The starting design is an 84-residue helical minibinder set against SAMN05421503_2290, a putative phosphoesterase from Bacillaceae. All structures and binding outcomes here are computed, and none has been measured.

Target: MNYTIAFFPSEHVQQEANSYRKRFDAAYALIKPHVKIRQPFTLNENELIDAVSELKRIARDTAPFSYTIEKVSTFAPAHNTLYFKVSPTEDLVNLHERLYQGFFDGEKKYNFVPHITIAQELSNGEYADLHGTLKLKTFQFHEEVTQFHLLEQQTDGKWTVKESFTLGEE

Starting design: QEDPREAIRQVVLLLIALYIEEGDMDKDVLPESVQKEAQEALENGEAREIFKKFLGLDLSPEEKQEKLKEKIKAFLKEVGFEVD

Predicted complex (target, then binder):
């Protein structure tokens, strides 16, 4: 089974993201707005038990933290992808790093740029129009992370919450 | 004679710095060492001269922008930037 680890922004930020995603992001049908903190990996049934146990430990040892969203940014020119830029606070970066250590050891292929995708695979014309407008917008979303989630990919490609982990408990 | 690969690299780093200043690229996709190199390339006189000559070419603004994007894109691939 394919898994990833993410947290969800507030309903308000999800509504804002979805106002673009419905038209400009095919993943709208597959997964709700999210911040991915561990790239996908595979687990069998025995590994899943161990993964859940380790995620409980990581969550217990991580205090709740906050982040902000102040602008739209881009992976252009590499990819015509627009996203709400999530502030890479020390707490968020540390959580991401723990999810590549020990049981979750794995190769990091790129810098960690925490984000909520709002548009992707845009044509050059779509990108120019949308980015030109959105790069001038500012936001002041203040968000709090109290949980992260293990997401499981279903056979139809949709991602569902397998288990949720509350930060700082126990 | 000068190493043309290094001169081209400095021009691309200069372009990256300018794209970041304009909000056309996110600096955080780059390793910090490359971010520093891009910032330093703003002060590179040879790179500035080459870029100035490029801007004087008889091409449309759209053609110039497309050529610049392709150079940055190739550089990002070389430094290992990928989005899964």
């Amino acid at each position: 089974m394919n898994y990833t680890i993410a947290f969800f922004p507030s309903e308000h930020v999800q509504q804002e993201a979805n106002s673009y995603r419905k038209r400009f992001d095919a993943a709208y049908a597959l997964i709700k707005p999210h911040v991915k903190i561990r790239q996908p990996f595979t687990l069998n049934e025995n590994e899943l038990i161990d993964a859940v146990s380790e995620l409980k430990r990581i969550a217990r040892d991580t205090a709740p933290f906050s982040y902000t969203i102040e602008k739209v940014s881009t992976f252009a020119p590499a990819h015509n992808t627009l996203y709400f830029k999530v502030s890479p606070t020390e707490d968020l970066v540390n959580l991401h790093e723990r999810l590549y250590q020990g049981f979750f050891d794995g190769e990091k292929k790129y810098n960690f740029v925490p984000h909520i995708t709002i548009a992707q695979e845009l044509s050059n014309g779509e990108y120019a129009d949308l980015h030109g407008t959105l790069k001038l917008k500012t936001f002041q979303f203040h968000e709090e992370v109290t949980q992260f989630h293990l997401l499981e990919q279903q056979t139809d490609g949709k991602w569902t919450v397998k288990e949720s982990f509350t930060l700082g408990e126990e | 004679q000068e190493d043309p690969r290094e001169a081209i690299r400095q021009v691309v780093l200069l372009l990256i710095a300018l794209y970041i200043e304009e909000g056309d690229m996110d600096k955080d996709v780059l390793p910090e060492s490359v971010q520093k190199e891009a910032q330093e390339a703003l002060e590179n006189g040879e790179a500035r001269e080459i870029f100035k000559k490029f801007l004087g070419l008889d091409l449309s603004p759209e053609e110039k922008q497309e050529k610049l994007k392709e150079k940055i894109k190739a550089f990002l691939k070389e430094v290992g930037f990928e989005v899964d």

The binder meets the target in three places. The end of helix 1 and the loop after it, residues 22 to 30, form a mostly polar contact with the target's S73, Y83, K85, N111, H131 and K135. From helix 4, the binder's K69, I72 and L76 gather around the target's P77, which sits in an exposed loop. In the binder's tail, F81 and V83 lie against F75, A78 and H79 of that same target loop.

Each candidate is built on the best design so far, the incumbent, and compared with it.

## Candidate 1: E22R + D28E + E82G

The binder's E22, at the end of helix 1, makes a backbone hydrogen bond with the target's K135. Its loop residue D28 forms a salt bridge with target K85 and a backbone hydrogen bond with target N111, while E82 in the tail grazes target H79 and Y110.

Think of this trio as a large downgrade to predicted binding. The binder no longer settles into a reliable position. An arginine near the target's K135 could be repelled, and a longer acid could fit its K85 poorly, but the substitutions cannot be judged separately. The starting design stays.

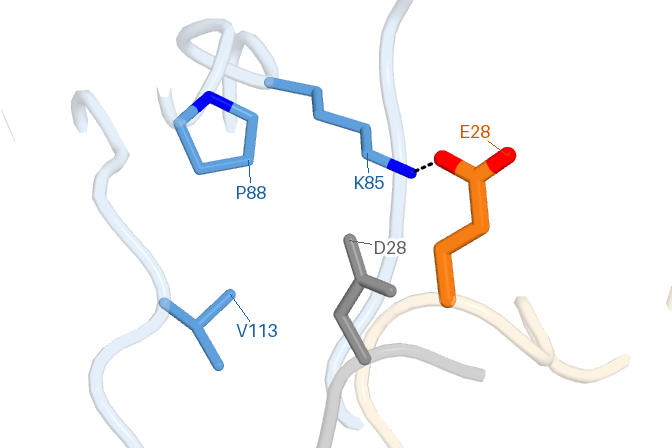
D28E near the target's K85, P88 and V113, with the old side chain in gray, the new one in orange and target residues in blue. These views use one predicted model apiece and draw its polar contacts as dashes; the description keeps to bonds found in a majority of the models.

## Candidate 2: D26E + L30F + E82Y

The binder's D26 hydrogen-bonds to S73 and Y83 on the target's strands and lies against its K85 in a salt bridge. Binder L30 has a backbone hydrogen bond with target N111, and E82 is again the lightly touching tail residue.

Predicted binding, given these substitutions, drops sharply, and no trustworthy placement emerges. Glutamate keeps aspartate's charge but reaches one carbon further, which may spoil a closely spaced network. Either new aromatic ring could also be responsible. None of them is kept.

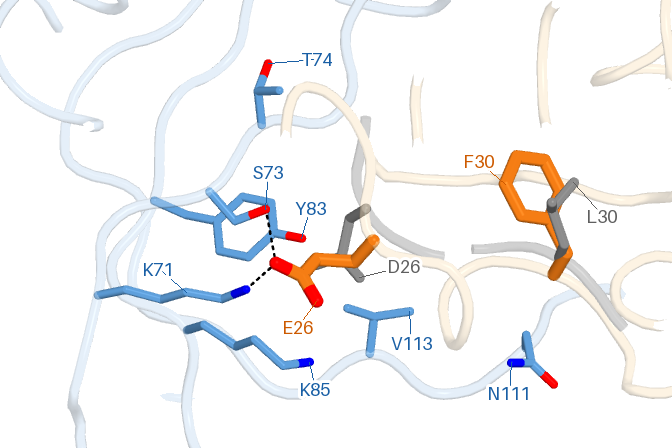
D26E and L30F, with target residues including S73, Y83, K85 and N111.

## Candidate 3: D84Q

D84 is the binder's last residue, and it only brushes the target's Q39 and Y110.

Should the binder carry D84Q, its affinity is expected to rise. The glutamine rests against target Y110 and hydrogen-bonds to the backbone of target N111. A longer, neutral side chain can apparently reach a surface that aspartate falls short of, and its amide can donate a hydrogen bond as well as accept one. This design becomes the incumbent.

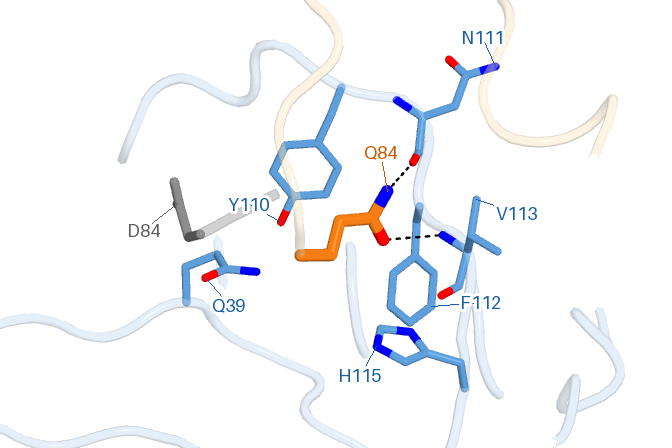
D84Q, with the old binder laid onto the new pose, near the target's Q39, Y110 and N111.

## Candidate 4: E82M

In the incumbent, the binder's E82 sits at the fringe of the target's K109 and Y110.

Compared with the incumbent, the binder carrying E82M shows essentially no change in predicted affinity. Methionine does settle against target Y110, but that nonpolar contact may only offset the loss of an acid near a lysine. E82 stays.

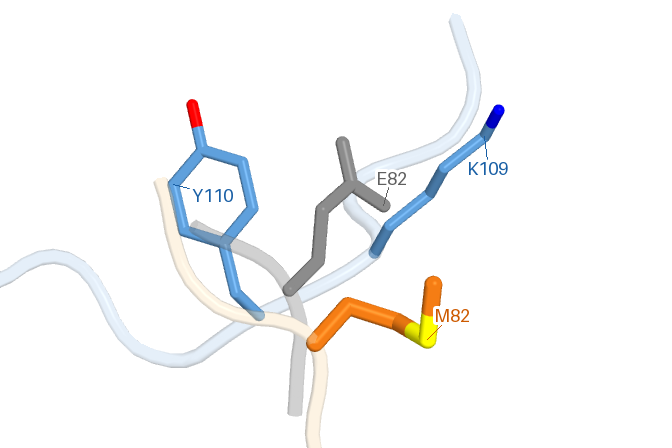
E82M beside the target's K109 and Y110.

## Candidate 5: I8L + R48K + K73R

The binder's I8 in helix 1 and R48 in helix 3 have no lasting contact with the target. Its K73, in helix 4, leans on target P77.

Together, these substitutions seem to enhance affinity in the prediction. L8 and K48 remain off the interface, while R73 hydrogen-bonds to the backbone of target P77. Arginine's broad, donor-rich tip suits an exposed loop carbonyl, so it is the likeliest contributor, though no candidate tests it alone. All three are carried forward.

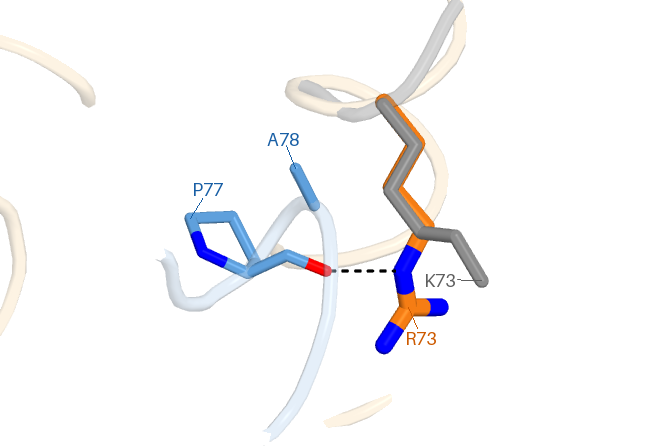
K73R next to the target's P77 and A78.

## Candidate 6: K69W

The binder's K69, a turn earlier in helix 4, also lies against target P77.

Think of K69W as a downgrade to modelled binding. Tryptophan still meets the proline, but the binder's E82 loses its contact with target K109. A rigid, bulky ring may fit here less easily than a flexible charged chain, with effects that reach the tail. The incumbent stands.

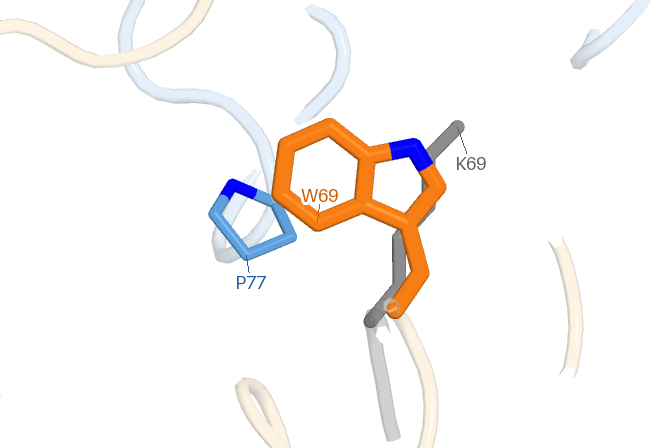
K69W at the target's P77.

## Candidate 7: L30Y + E82L + Q84E

In the incumbent, binder L30 just skims target N111. In the binder's tail, E82 rests on target K109, and Q84 on target Y110 and H115.

Computed binding, given this set, falls steeply. Y30 makes only glancing contact, L82 moves to target Y110, and E84 moves to target F75. The binder gains backbone hydrogen bonds from V29 to target N111 and from V83 to target H79, but loses those from E22 and G23 to target K135 and H131.

The new contacts apparently cannot make up for loosening the hold on the target's helix. Restoring an acid at position 84 may contribute, but it is not isolated here. The set is dropped.

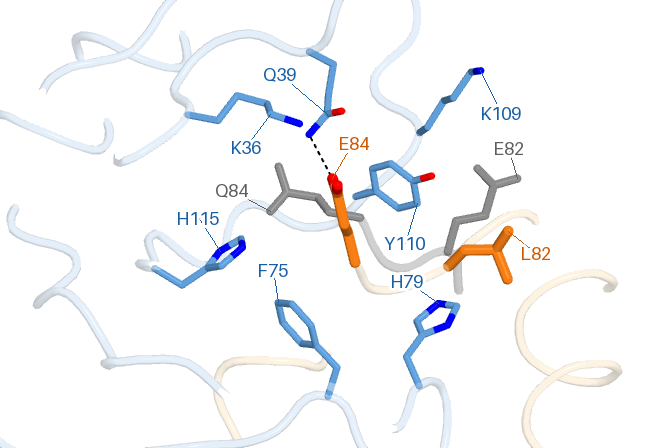
Q84E and E82L, with target residues including F75, K109, Y110 and H115.

## Candidate 8: F81I

The binder's F81 touched target F75 and A78 at the start, but in the incumbent it has no persistent target contact.

Should the binder carry F81I, its affinity is predicted to rise. Isoleucine makes no lasting contact either, yet nearby V83 gains a backbone hydrogen bond with target H79. The benefit looks indirect: a smaller, branched side chain may let the tail lie better along the target's loop. F81I joins the incumbent.

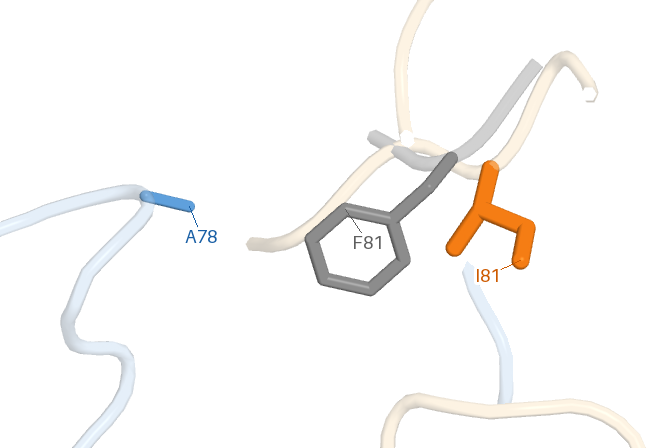
F81I near the target's A78.

## Candidate 9: E37Q + F51L + K53E

The binder's E37 is in helix 2, and its F51 and K53 are in helix 3. None of them engages the target consistently.

Against the incumbent, this candidate shows about the same predicted affinity. The new residues also stay clear of the interface, which probably explains why changes in charge and size count for so little. They are not kept.

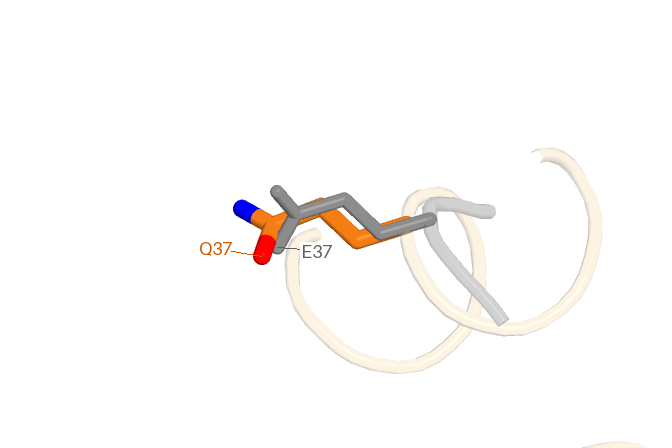
E37Q, with no target residue close enough to be drawn.

## Candidate 10: D24F

The binder's D24, in the loop after helix 1, forms a salt bridge with K135 on the target's helix.

D24F seems to diminish modelled affinity greatly. Phenylalanine cannot pair with the lysine and merely grazes target T74 and A76. At the far end of the binder, Q84 also loses a backbone hydrogen bond with target H79. The ring likely gives up a useful charge pair without finding a pocket in return, and D24 stays.

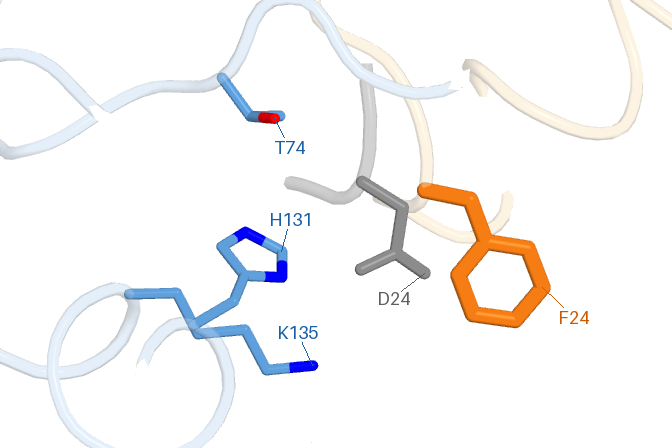
D24F with the target's T74, H131 and K135.

## Candidate 11: V29Y

The binder's V29, further along the same loop, sits against target F75.

Think of V29Y as a neutral substitution for predicted binding. Tyrosine keeps the contact with target F75 and adds a hydrogen bond to the backbone of target A76. Binder Q84 picks up target H115, but binder V83 loses its backbone bond with target H79. There is room for a ring, though the gains and losses appear to cancel. Valine remains.

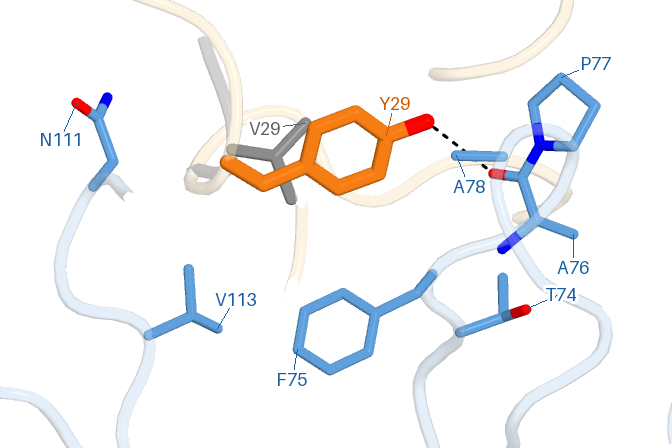
V29Y among target residues including F75, A76 and N111.

## Candidate 12: L76M

In the incumbent, L76 in the binder's helix 4 has only a faint contact with target A78.

Predicted binding, given L76M, drops a long way. Methionine presses against target P77 and A78, and the binder shifts. Its V29 and P31 gain contacts with target N111, and its R73 with target A78. Meanwhile its E22, G23 and D24 lose their bonds to target H131 and K135.

As in candidate 7, new loop contacts come with a lost grip on the target's helix. Leucine's branched shape may help seat the binder so that it reaches both regions. L76 stays.

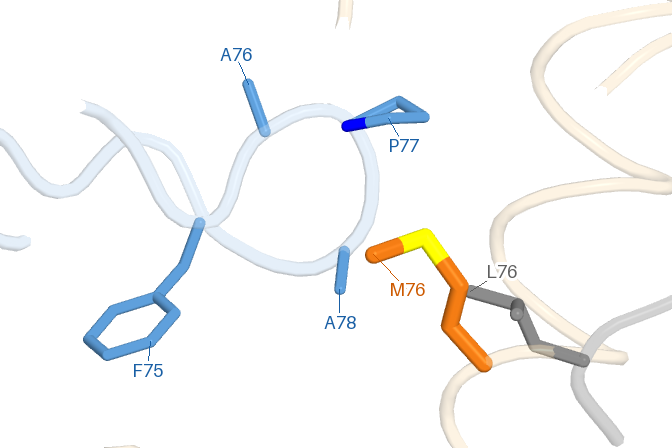
L76M beside the target's loop from F75 to A78.

## Candidate 13: K69R

This returns to the binder's K69 in helix 4, where it rests against target P77.

Should the binder carry K69R, its affinity is expected to hold steady. Arginine keeps the proline contact and hydrogen-bonds to target N80, while binder R73 gains contact with target A78. These additions bring no clear benefit. Taken with K69W, the result suggests that a long, flexible, basic side chain suits the position. Lysine remains.

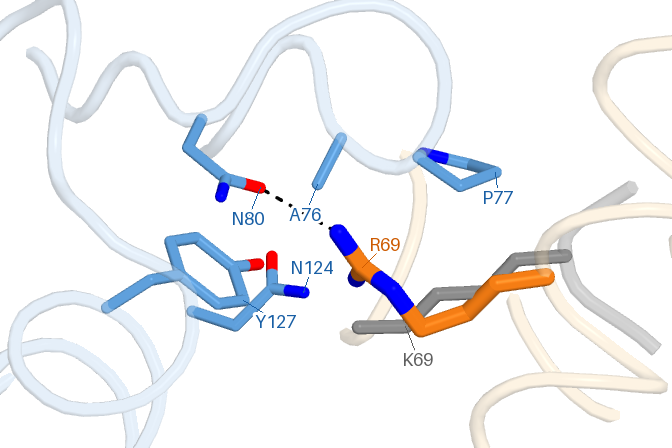
K69R with target residues including P77 and N80.

## Candidate 14: D26W

The binder's D26 still links the target's S73, Y83 and K85 through hydrogen bonds and a salt bridge.

Compared with the incumbent, the binder carrying D26W shows a severe loss of predicted affinity, and it cannot be placed with any certainty. Tryptophan removes the charge and brings a large ring to a site that seems shaped for a small carboxylate. Unlike candidate 2, this one pins the loss on position 26 alone. Aspartate stays.

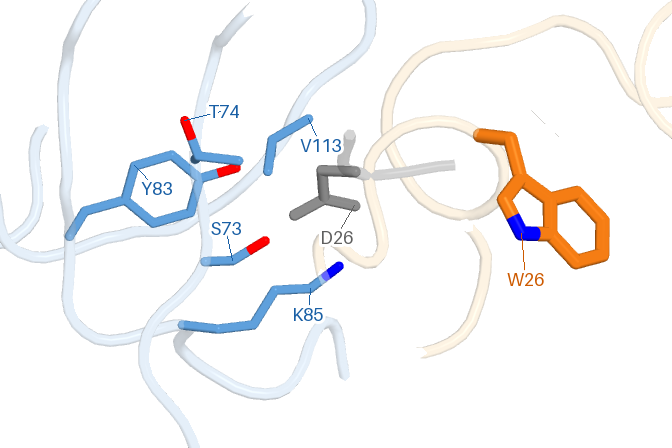
D26W, with the variant laid onto the earlier design's pose, near the target's S73, Y83 and K85.

## Candidate 15: G45P

The binder's G45, in helix 3, has no regular contact with the target.

G45P seems to leave computed affinity intact. Proline is likewise away from the interface, and its stiffer backbone is apparently tolerated at this point in the helix. The incumbent is unchanged.

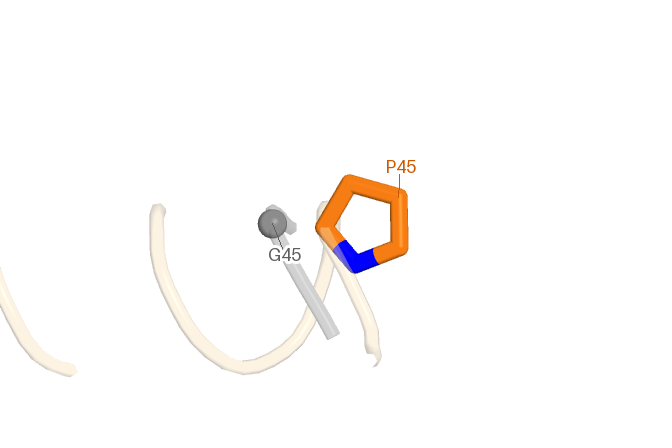
G45P, with no target residue near enough to be shown.

## Candidate 16: L76K

The binder's L76, in helix 4, is still only lightly touching target A78.

Think of L76K as a major downgrade to predicted binding. No dependable binding position is found. A charge may be poorly accommodated beside the target's nonpolar P77 and A78, but uncharged methionine also fared badly, so leucine's shape or its packing within the binder probably matters too. The substitution is not kept.

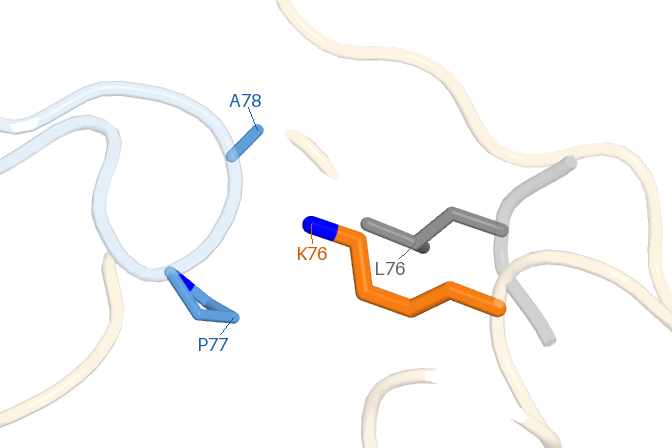
L76K near the target's P77 and A78.

## The overall best design

The best design is candidate 8, which carries I8L + R48K + K73R + F81I + D84Q. Its predicted binding is far better than that of the start, and its interface is modelled with confidence.

Final design: QEDPREALRQVVLLLIALYIEEGDMDKDVLPESVQKEAQEALENGEAKEIFKKFLGLDLSPEEKQEKLKEKIRAFLKEVGIEVQ

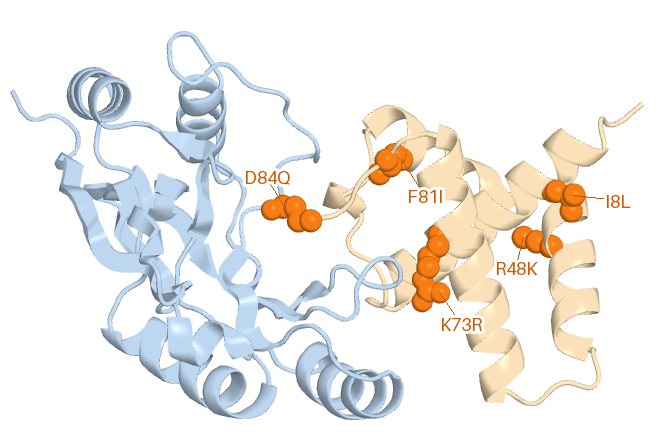
The whole final complex, with the target in pale blue, the binder in pale orange and side chains that differ from the start as orange spheres.

## What this target wants

The predictions favor an acidic binder loop facing the target's lysines. Binder D26 supplies a short carboxylate for target S73, Y83 and K85, while D24 pairs with target K135. Binder D28 also pairs with target K85, though it was never changed alone. The backbone bonds from binder E22 and G23 to target K135 and H131 look worth protecting, since both candidates that traded them for other contacts fared far worse.

Around the target's F75 and P77, the predictions favor nonpolar surface from binder M25, V29 and I72, with tyrosine tolerated at 29. Helix 4 does well with lysine or arginine at 69, probably arginine at 73, and leucine at 76 despite its slight contact.

In the binder's tail, they favor isoleucine over phenylalanine at 81, with V83 lying along target F75, A78 and H79. Position 82 accepts glutamate or methionine. Position 84 prefers glutamine, which in the final design rests against target F75 and Y110 and hydrogen-bonds with target H79 and V113.

The changes to avoid are bulky rings at binder positions 24, 26 and 69, and methionine or lysine at 76. An added contact does not by itself improve predicted binding, so check what the rest of the interface gives up to make it.